# Shaping a nanobody against a SURP motif domain-containing protein

Target, a SURP motif domain-containing protein from Bilateria (possibly one domain of it): MPSIDVIQTPIEDGKLTTEEVPTTKPSIGIIYPPPEVRNIVDKTASFVARNGPEFENRIRQNEVNNPKFNFLQPTDAYHGYYQHKVEEFKQGRGTL

Starting nanobody: QVQLQESGGGLVQAGGSLRLSCVASGRIDRFTPFVWFRQAPGKERKFVAAIIIDVTSYAESVKGRFTISRDNAKNTVHLQMNSLKPEDTAVYYCHSSDLLEPPDYWGKGTQVTVSS

The two are predicted to dock like this:
Amino acid sequence: MPSIDVIQTPIEDGKLTTEEVPTTKPSIGIIYPPPEVRNIVDKTASFVARNGPEFENRIRQNEVNNPKFNFLQPTDAYHGYYQHKVEEFKQGRGTL
Amino acid sequence: QVQLQESGGGLVQAGGSLRLSCVASGRIDRFTPFVWFRQAPGKERKFVAAIIIDVTSYAESVKGRFTISRDNAKNTVHLQMNSLKPEDTAVYYCHSSDLLEPPDYWGKGTQVTVSS
Repeated sequence: MPSIDVIQTPIEDGKLTTEEVPTTKPSIGIIYPPPEVRNIVDKTASFVARNGPEFENRIRQNEVNNPKFNFLQPTDAYHGYYQHKVEEFKQGRGTL
Repeated sequence: QVQLQESGGGLVQAGGSLRLSCVASGRIDRFTPFVWFRQAPGKERKFVAAIIIDVTSYAESVKGRFTISRDNAKNTVHLQMNSLKPEDTAVYYCHSSDLLEPPDYWGKGTQVTVSS
């Protein structure tokens, strides 16, 4: 009979639940934006994935007062979706 | 609407230099990304360099040899190409894309030929 385990595996959420977890965050709790917002997010994520984080930082700074780019701020409800899409495009699995 | 027009291509010997220009017909703000691509005969179009505001990125095969820059007052993006090699031979395309709104714009391309 196989042993079970016990394991406690904390559910990762990069701002709330655990101090031992790496900064890479799982996708649980991603909020899907509506299609118009999603198009902007996906296009930006594709560009950032190809061109690197300095481009992301420059866009964030330049558009700090533009609500259409709020998803670049960590506190925005769609930031998790954005980060997920950047990673998908880096791995070649995203589509526009 | 915006039209992009490339210029500055031509025939040059290996080791030489060329400066490509891409002039936009409408005002482009400095936020709008610009990208140079190139396409060798029979090959897929490949990324060369990008610029948004003052941040630049380059394909590994051109780093240290090519420099992208923009002159917002003249609505122009440049690609300075130094130490050219025969493998740089291609049609070079300027591309502009607004992150918020369509459409993407492509120039018609300018031929660069590097002889050995």

The site lay mostly on target helices. It combined a hydrophobic patch (Ile40, Phe47, Phe55, Ile59 and the loop residue Phe69) with polar and charged side chains, including Lys43, Asn51, Arg58 and Glu63. The binder met it with all three of its variable loops, CDR1, CDR2 and CDR3. Residues are numbered sequentially along each chain, not by an antibody scheme.

Nothing was measured in a lab: every structure and outcome was computed. Each mutant was compared with the baseline, the best design up to that point.

## Ala50Ile + Leu100Asn

Binder Ala50 in CDR2 grazed target Asn51 and Phe55, while Leu100 in CDR3 rested against target Ile40, Lys68 and Phe69. Due to these changes, the predicted interaction was undermined. No reliable pose emerged. Removing a hydrophobic contact at 100 or crowding position 50 could each have been responsible.

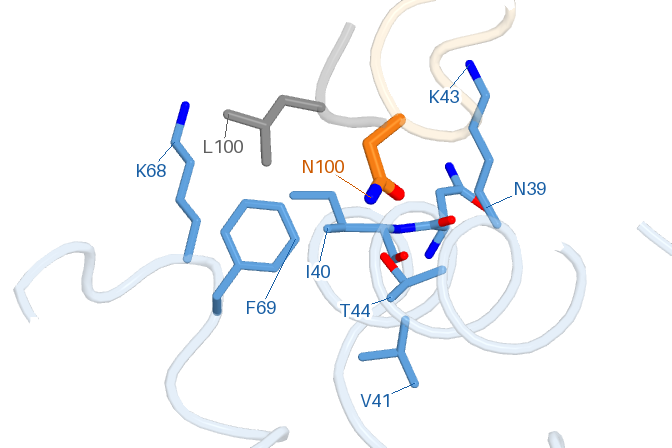
Leu100Asn laid onto the earlier design's pose, with the old side chain gray, the new one orange, and target residues including Ile40, Lys68 and Phe69 blue. Throughout, dashed lines are the polar contacts of just the one model drawn; the text follows the consensus of the predictions, so the two can differ.

## Phe31His + Val55Gly

Phe31 in CDR1 lay against target Glu63, and Val55 in CDR2 against target Glu54, Phe55 and Arg58. With histidine and glycine swapped in, the nanobody ended up a weaker predicted binder. Its placement was uncertain, but glycine would leave no side chain to cover that surface, and histidine is more polar than phenylalanine.

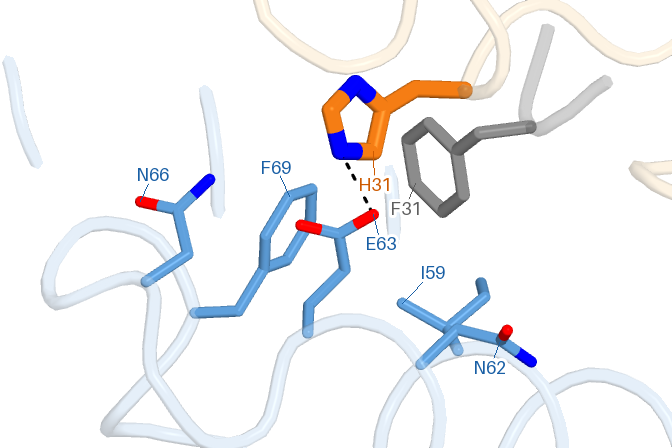
Phe31His, with target Ile59, Glu63 and Phe69.

## Ile52Leu + Asp54Tyr

In CDR2, Ile52 contacted target Phe55 and Ile59, and Asp54 formed a salt bridge with target Arg58. This mutant was predicted to bind worse. It had no trustworthy pose to inspect, though tyrosine lacks the charge for that bridge, a plausible cost.

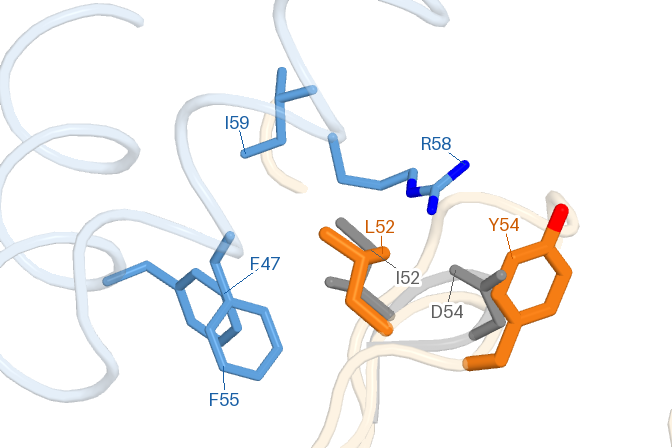
Ile52Leu + Asp54Tyr, with target Phe55, Arg58 and Ile59.

## Pro33Val

Pro33 in CDR1 sat against target Phe47. Introduced into this binder, Pro33Val was a large improvement for predicted binding, and it entered the baseline.

Valine kept the same partner, and binder Arg30 gained packing and a salt bridge with target Glu63. Meanwhile, binder Ile52 drew away from target Ile59, and binder Ile53 from target Arg58 and Asn62. Proline restricts the backbone, so replacing it may have let CDR1 settle more favorably.

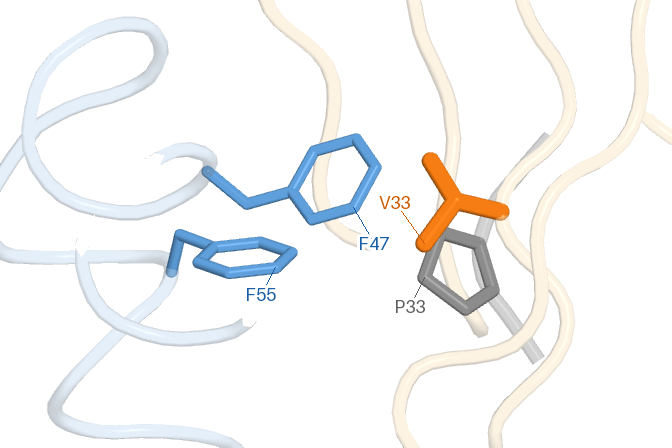
Pro33Val, with target Phe47 and Phe55.

## Arg30Ser + Val33Ala

In CDR1, Arg30 now paired with target Glu63, and Val33 touched target Phe47. Due to the two changes, the modelled interaction was weakened. Alanine still reached the ring, but serine found no stable partner. Renewed contacts from binder Ile52 and Ile53 apparently could not make up for the missing salt bridge.

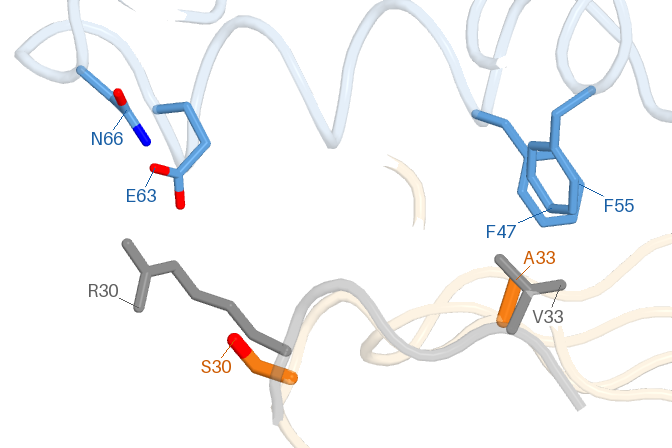
Arg30Ser + Val33Ala, with target Phe47 and Glu63.

## Val33Asn

This change put an amide where binder Val33 met target Phe47. With asparagine swapped in, the nanobody ended up a far weaker predicted binder, with no dependable pose. Burying a polar group against an aromatic ring, without hydrogen-bond partners to replace water, was the likely penalty.

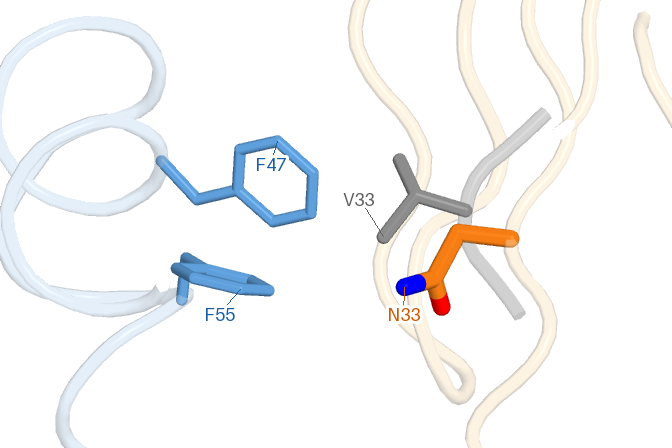
Val33Asn, with target Phe47 and Phe55.

## Ala50Leu + Asp98Gly

Binder Ala50 lightly touched target Asn51, and Asp98 in CDR3 made a backbone hydrogen bond to target Lys43. The mutant was predicted to bind far worse and could not be placed with confidence. Leucine, like isoleucine earlier, may have been too bulky and nonpolar at 50, or glycine may have made CDR3 too flexible.

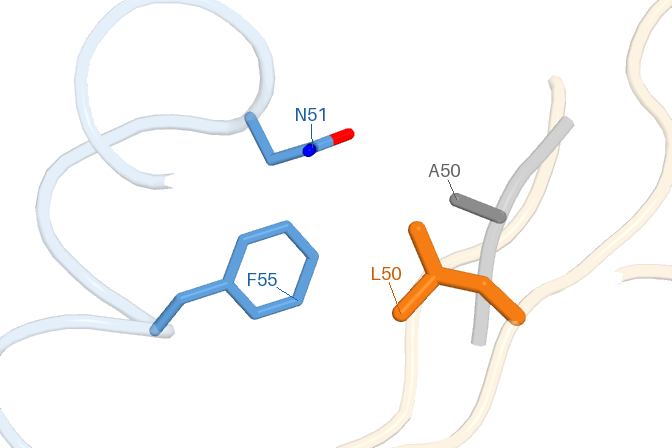
Ala50Leu, with target Asn51 and Phe55.

## Ser57Arg + Ser97Gln

Ser57 in CDR2 hydrogen-bonded to target Asn51, and Ser97 in CDR3 lay against target Phe47. Introduced together, these changes were a major setback for predicted binding.

Arginine contacted target Asn51 and Phe55 without the hydrogen bond, and glutamine only brushed target Phe47. Losses elsewhere included the salt bridge from binder Asp104 to target Lys43. One or both positions probably lacked room for a long side chain.

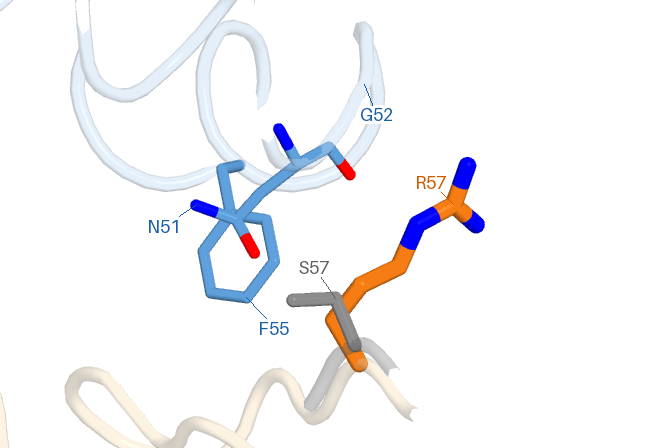
Ser57Arg, with target Asn51, Gly52 and Phe55.

## Val33Ala

Here binder Val33, against target Phe47, was shortened on its own. The predicted interaction was essentially undisturbed, and the baseline kept valine.

Alanine held the contact, and binder Val35 joined it on the ring. Position 33 thus seemed to accept either small nonpolar replacement for proline. The result also pointed to Arg30Ser as the damaging half of the earlier pair.

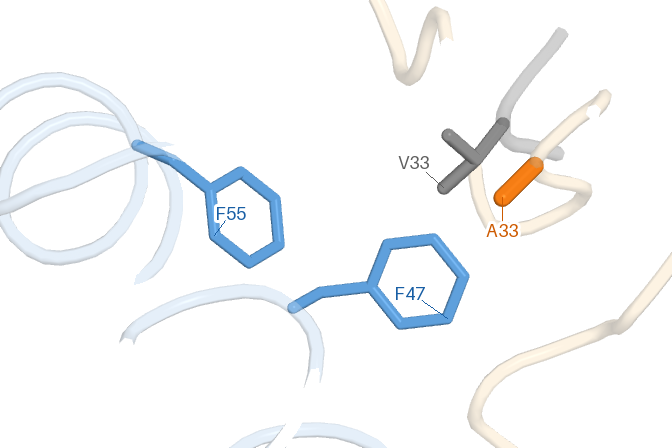
Val33Ala, with target Phe47 and Phe55.

## Ala50Asn + Ile53Tyr

Both CDR2 residues made only glancing contacts, Ala50 with target Asn51 and Ile53 with target Arg58 and Asn62. With both changes swapped in, the nanobody ended up a stronger predicted binder and became the baseline.

Asparagine hydrogen-bonded to target Asn51. Tyrosine lay along target Arg58 and Ile59 and hydrogen-bonded to target Glu63, while binder Ser97 gained a hydrogen bond to target Lys43. Matching polar groups to polar neighbors probably helped, although neither change could be credited alone.

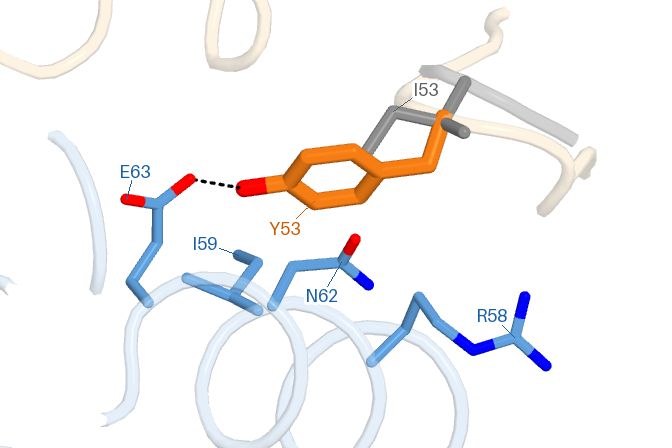
Ile53Tyr, with target Arg58, Ile59, Asn62 and Glu63.

## Ile52Thr + Asp98Glu

Binder Ile52 rested on target Phe55, and binder Asp98 had its backbone bond to target Lys43. This mutant was predicted to bind much worse.

Both contacts survived, but binder Asn50 lost its hydrogen bond to target Asn51. The smaller, more polar threonine may have covered the hydrophobic patch poorly, though the contacts did not fully explain so large a drop.

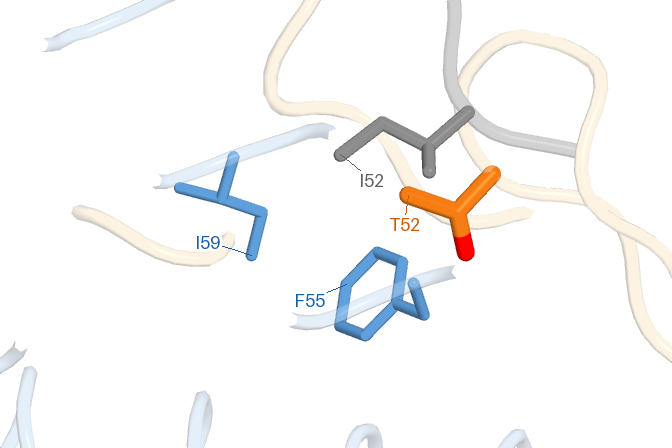
Ile52Thr, with target Phe55 and Ile59.

## Ile52Leu + Pro103Ile

Binder Ile52 touched target Phe55, whereas Pro103 in CDR3 had no lasting target contact. Introduced into this binder, the pair was an improvement for predicted binding and was carried forward.

Leucine reached target Phe47, Phe55 and Ile59, and binder Leu99 also gained contact with target Ile59. Leucine's different branching may have fitted the patch better. Binder Ile103 still made no steady contact but could have helped by reshaping CDR3. The earlier loss with Ile52Leu might therefore have reflected Asp54Tyr or the different baseline.

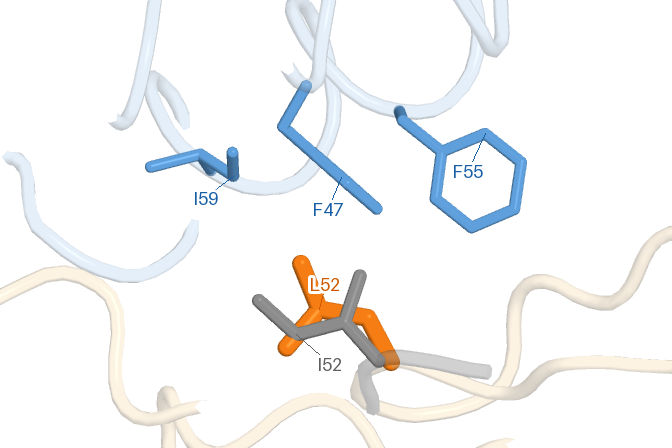
Ile52Leu, with target Phe47, Phe55 and Ile59.

## Leu100Phe

Binder Leu100 nestled among target Ile40, Lys68 and Phe69. Due to Leu100Phe, the predicted interaction was severely undermined.

The ring kept those partners, but other contacts disappeared, including the hydrogen bond from binder Ser97 to target Lys43 and the packing of binder Leu99 against target Ile59. The extra bulk probably disturbed the surrounding loop, so hydrophobicity alone did not appear sufficient.

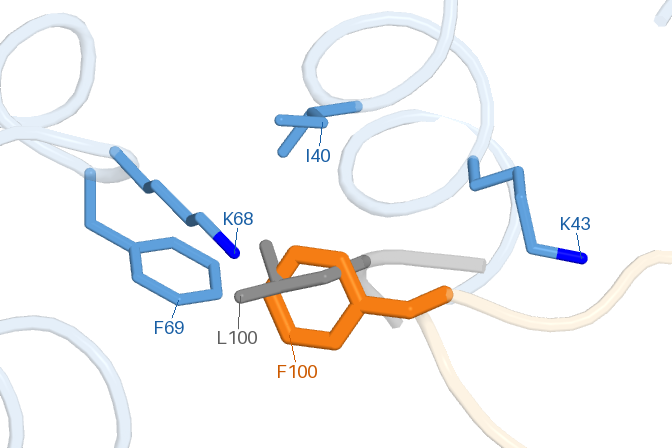
Leu100Phe, with target Ile40, Lys43, Lys68 and Phe69.

## Pro102Leu

Pro102 in CDR3 just reached target Lys43. With leucine swapped in, the nanobody was expected to bind much like the baseline, which stayed unchanged. Leucine leaned on target Asn39, a contact perhaps too peripheral to matter.

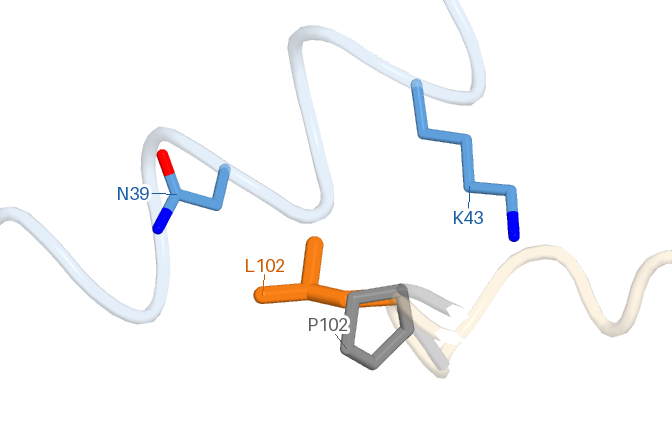
Pro102Leu, with target Asn39 and Lys43.

## Tyr53His

Binder Tyr53 contacted target Arg58, Ile59 and Asn62 and hydrogen-bonded to target Glu63. The Tyr53His mutant was predicted to bind about as well, and tyrosine was retained.

Histidine only skimmed target Arg58 and Asn62, suggesting that tyrosine's hydrogen bond was dispensable. New contacts elsewhere, such as binder Phe31 with target Glu63 and binder Val35 with target Phe47, may have compensated.

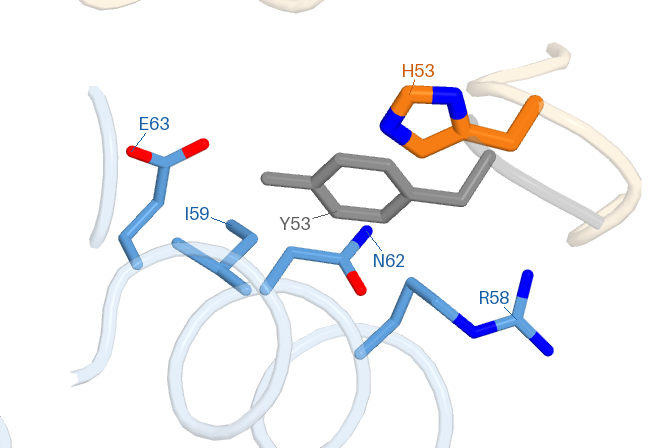
Tyr53His, with target Arg58, Asn62 and Glu63.

## Leu52Asp + Asp98Lys

Binder Leu52 covered target Phe47, Phe55 and Ile59, while binder Asp98 made its backbone bond to target Lys43. Introduced together, the changes were a large setback for computed binding.

The pose shifted, aspartate kept only target Phe55, and binder Tyr53 lost its bond to target Glu63. Lysine preserved the backbone bond but brought a positive charge near target Lys43. Either that repulsion or a charge on the hydrophobic patch could explain the loss.

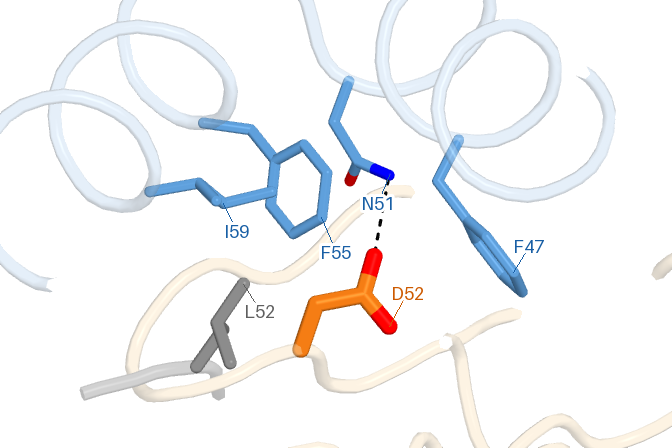
Leu52Asp, with target Phe47, Phe55 and Ile59.

## Tyr53Leu + Pro102Asn

Binder Tyr53 engaged target Arg58, Ile59, Asn62 and Glu63, and binder Pro102 grazed target Lys43. Due to these changes, the predicted interaction was greatly weakened.

Both new side chains made only faint contacts, and binder Ser97 lost its bond to target Lys43. Since histidine had been tolerated with similarly faint contacts, lost packing at 53 was an incomplete explanation. That position may have preferred a polar ring, or asparagine may have unsettled CDR3.

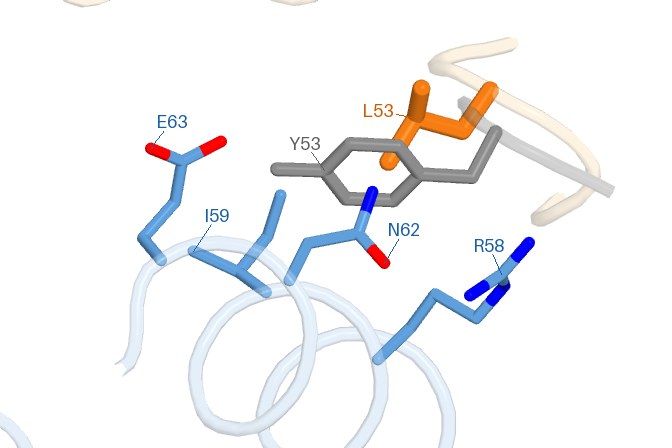
Tyr53Leu, with target Arg58, Asn62 and Glu63.

## The best design and what this target wanted

The best design carried Pro33Val + Ala50Asn + Ile52Leu + Ile53Tyr + Pro103Ile. It was predicted to bind far better than the start, with a confidently modelled interface.

Final nanobody: QVQLQESGGGLVQAGGSLRLSCVASGRIDRFTVFVWFRQAPGKERKFVANILYDVTSYAESVKGRFTISRDNAKNTVHLQMNSLKPEDTAVYYCHSSDLLEPIDYWGKGTQVTVSS

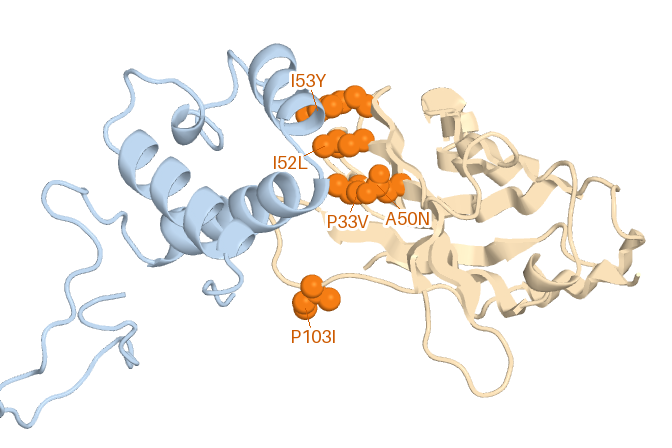
The whole final complex, with the target pale blue, the binder pale orange, and side chains that differ from the start as orange spheres.

On the target's hydrophobic patch, the predictions favored aliphatic side chains of matching size. Binder position 33 took valine or alanine against target Phe47, and replacing its proline was the only gain traced to a single change. Binder leucines at 52, 99 and 100 together covered target Ile40, Phe47, Phe55, Ile59 and Phe69.

Around that patch, they favored complementary polar groups: binder Arg30 for target Glu63, binder Asp54 for target Arg58, binder Asn50 for target Asn51, and tyrosine or histidine at binder position 53. Target Lys43 was held by binder Ser97 and Asp104 and by backbone bonds from binder Asp98 and Glu101.

In the binder, the predictions argued most directly against proline or asparagine at 33, phenylalanine at 100 and serine at 30. Less certainly, because the changes came in pairs, they disfavored polar residues at 52 or 100, bulky hydrophobic residues at 50, leucine at 53, loss of the charge at 54, long side chains at 57 or 97, and glycine at 55 or 98.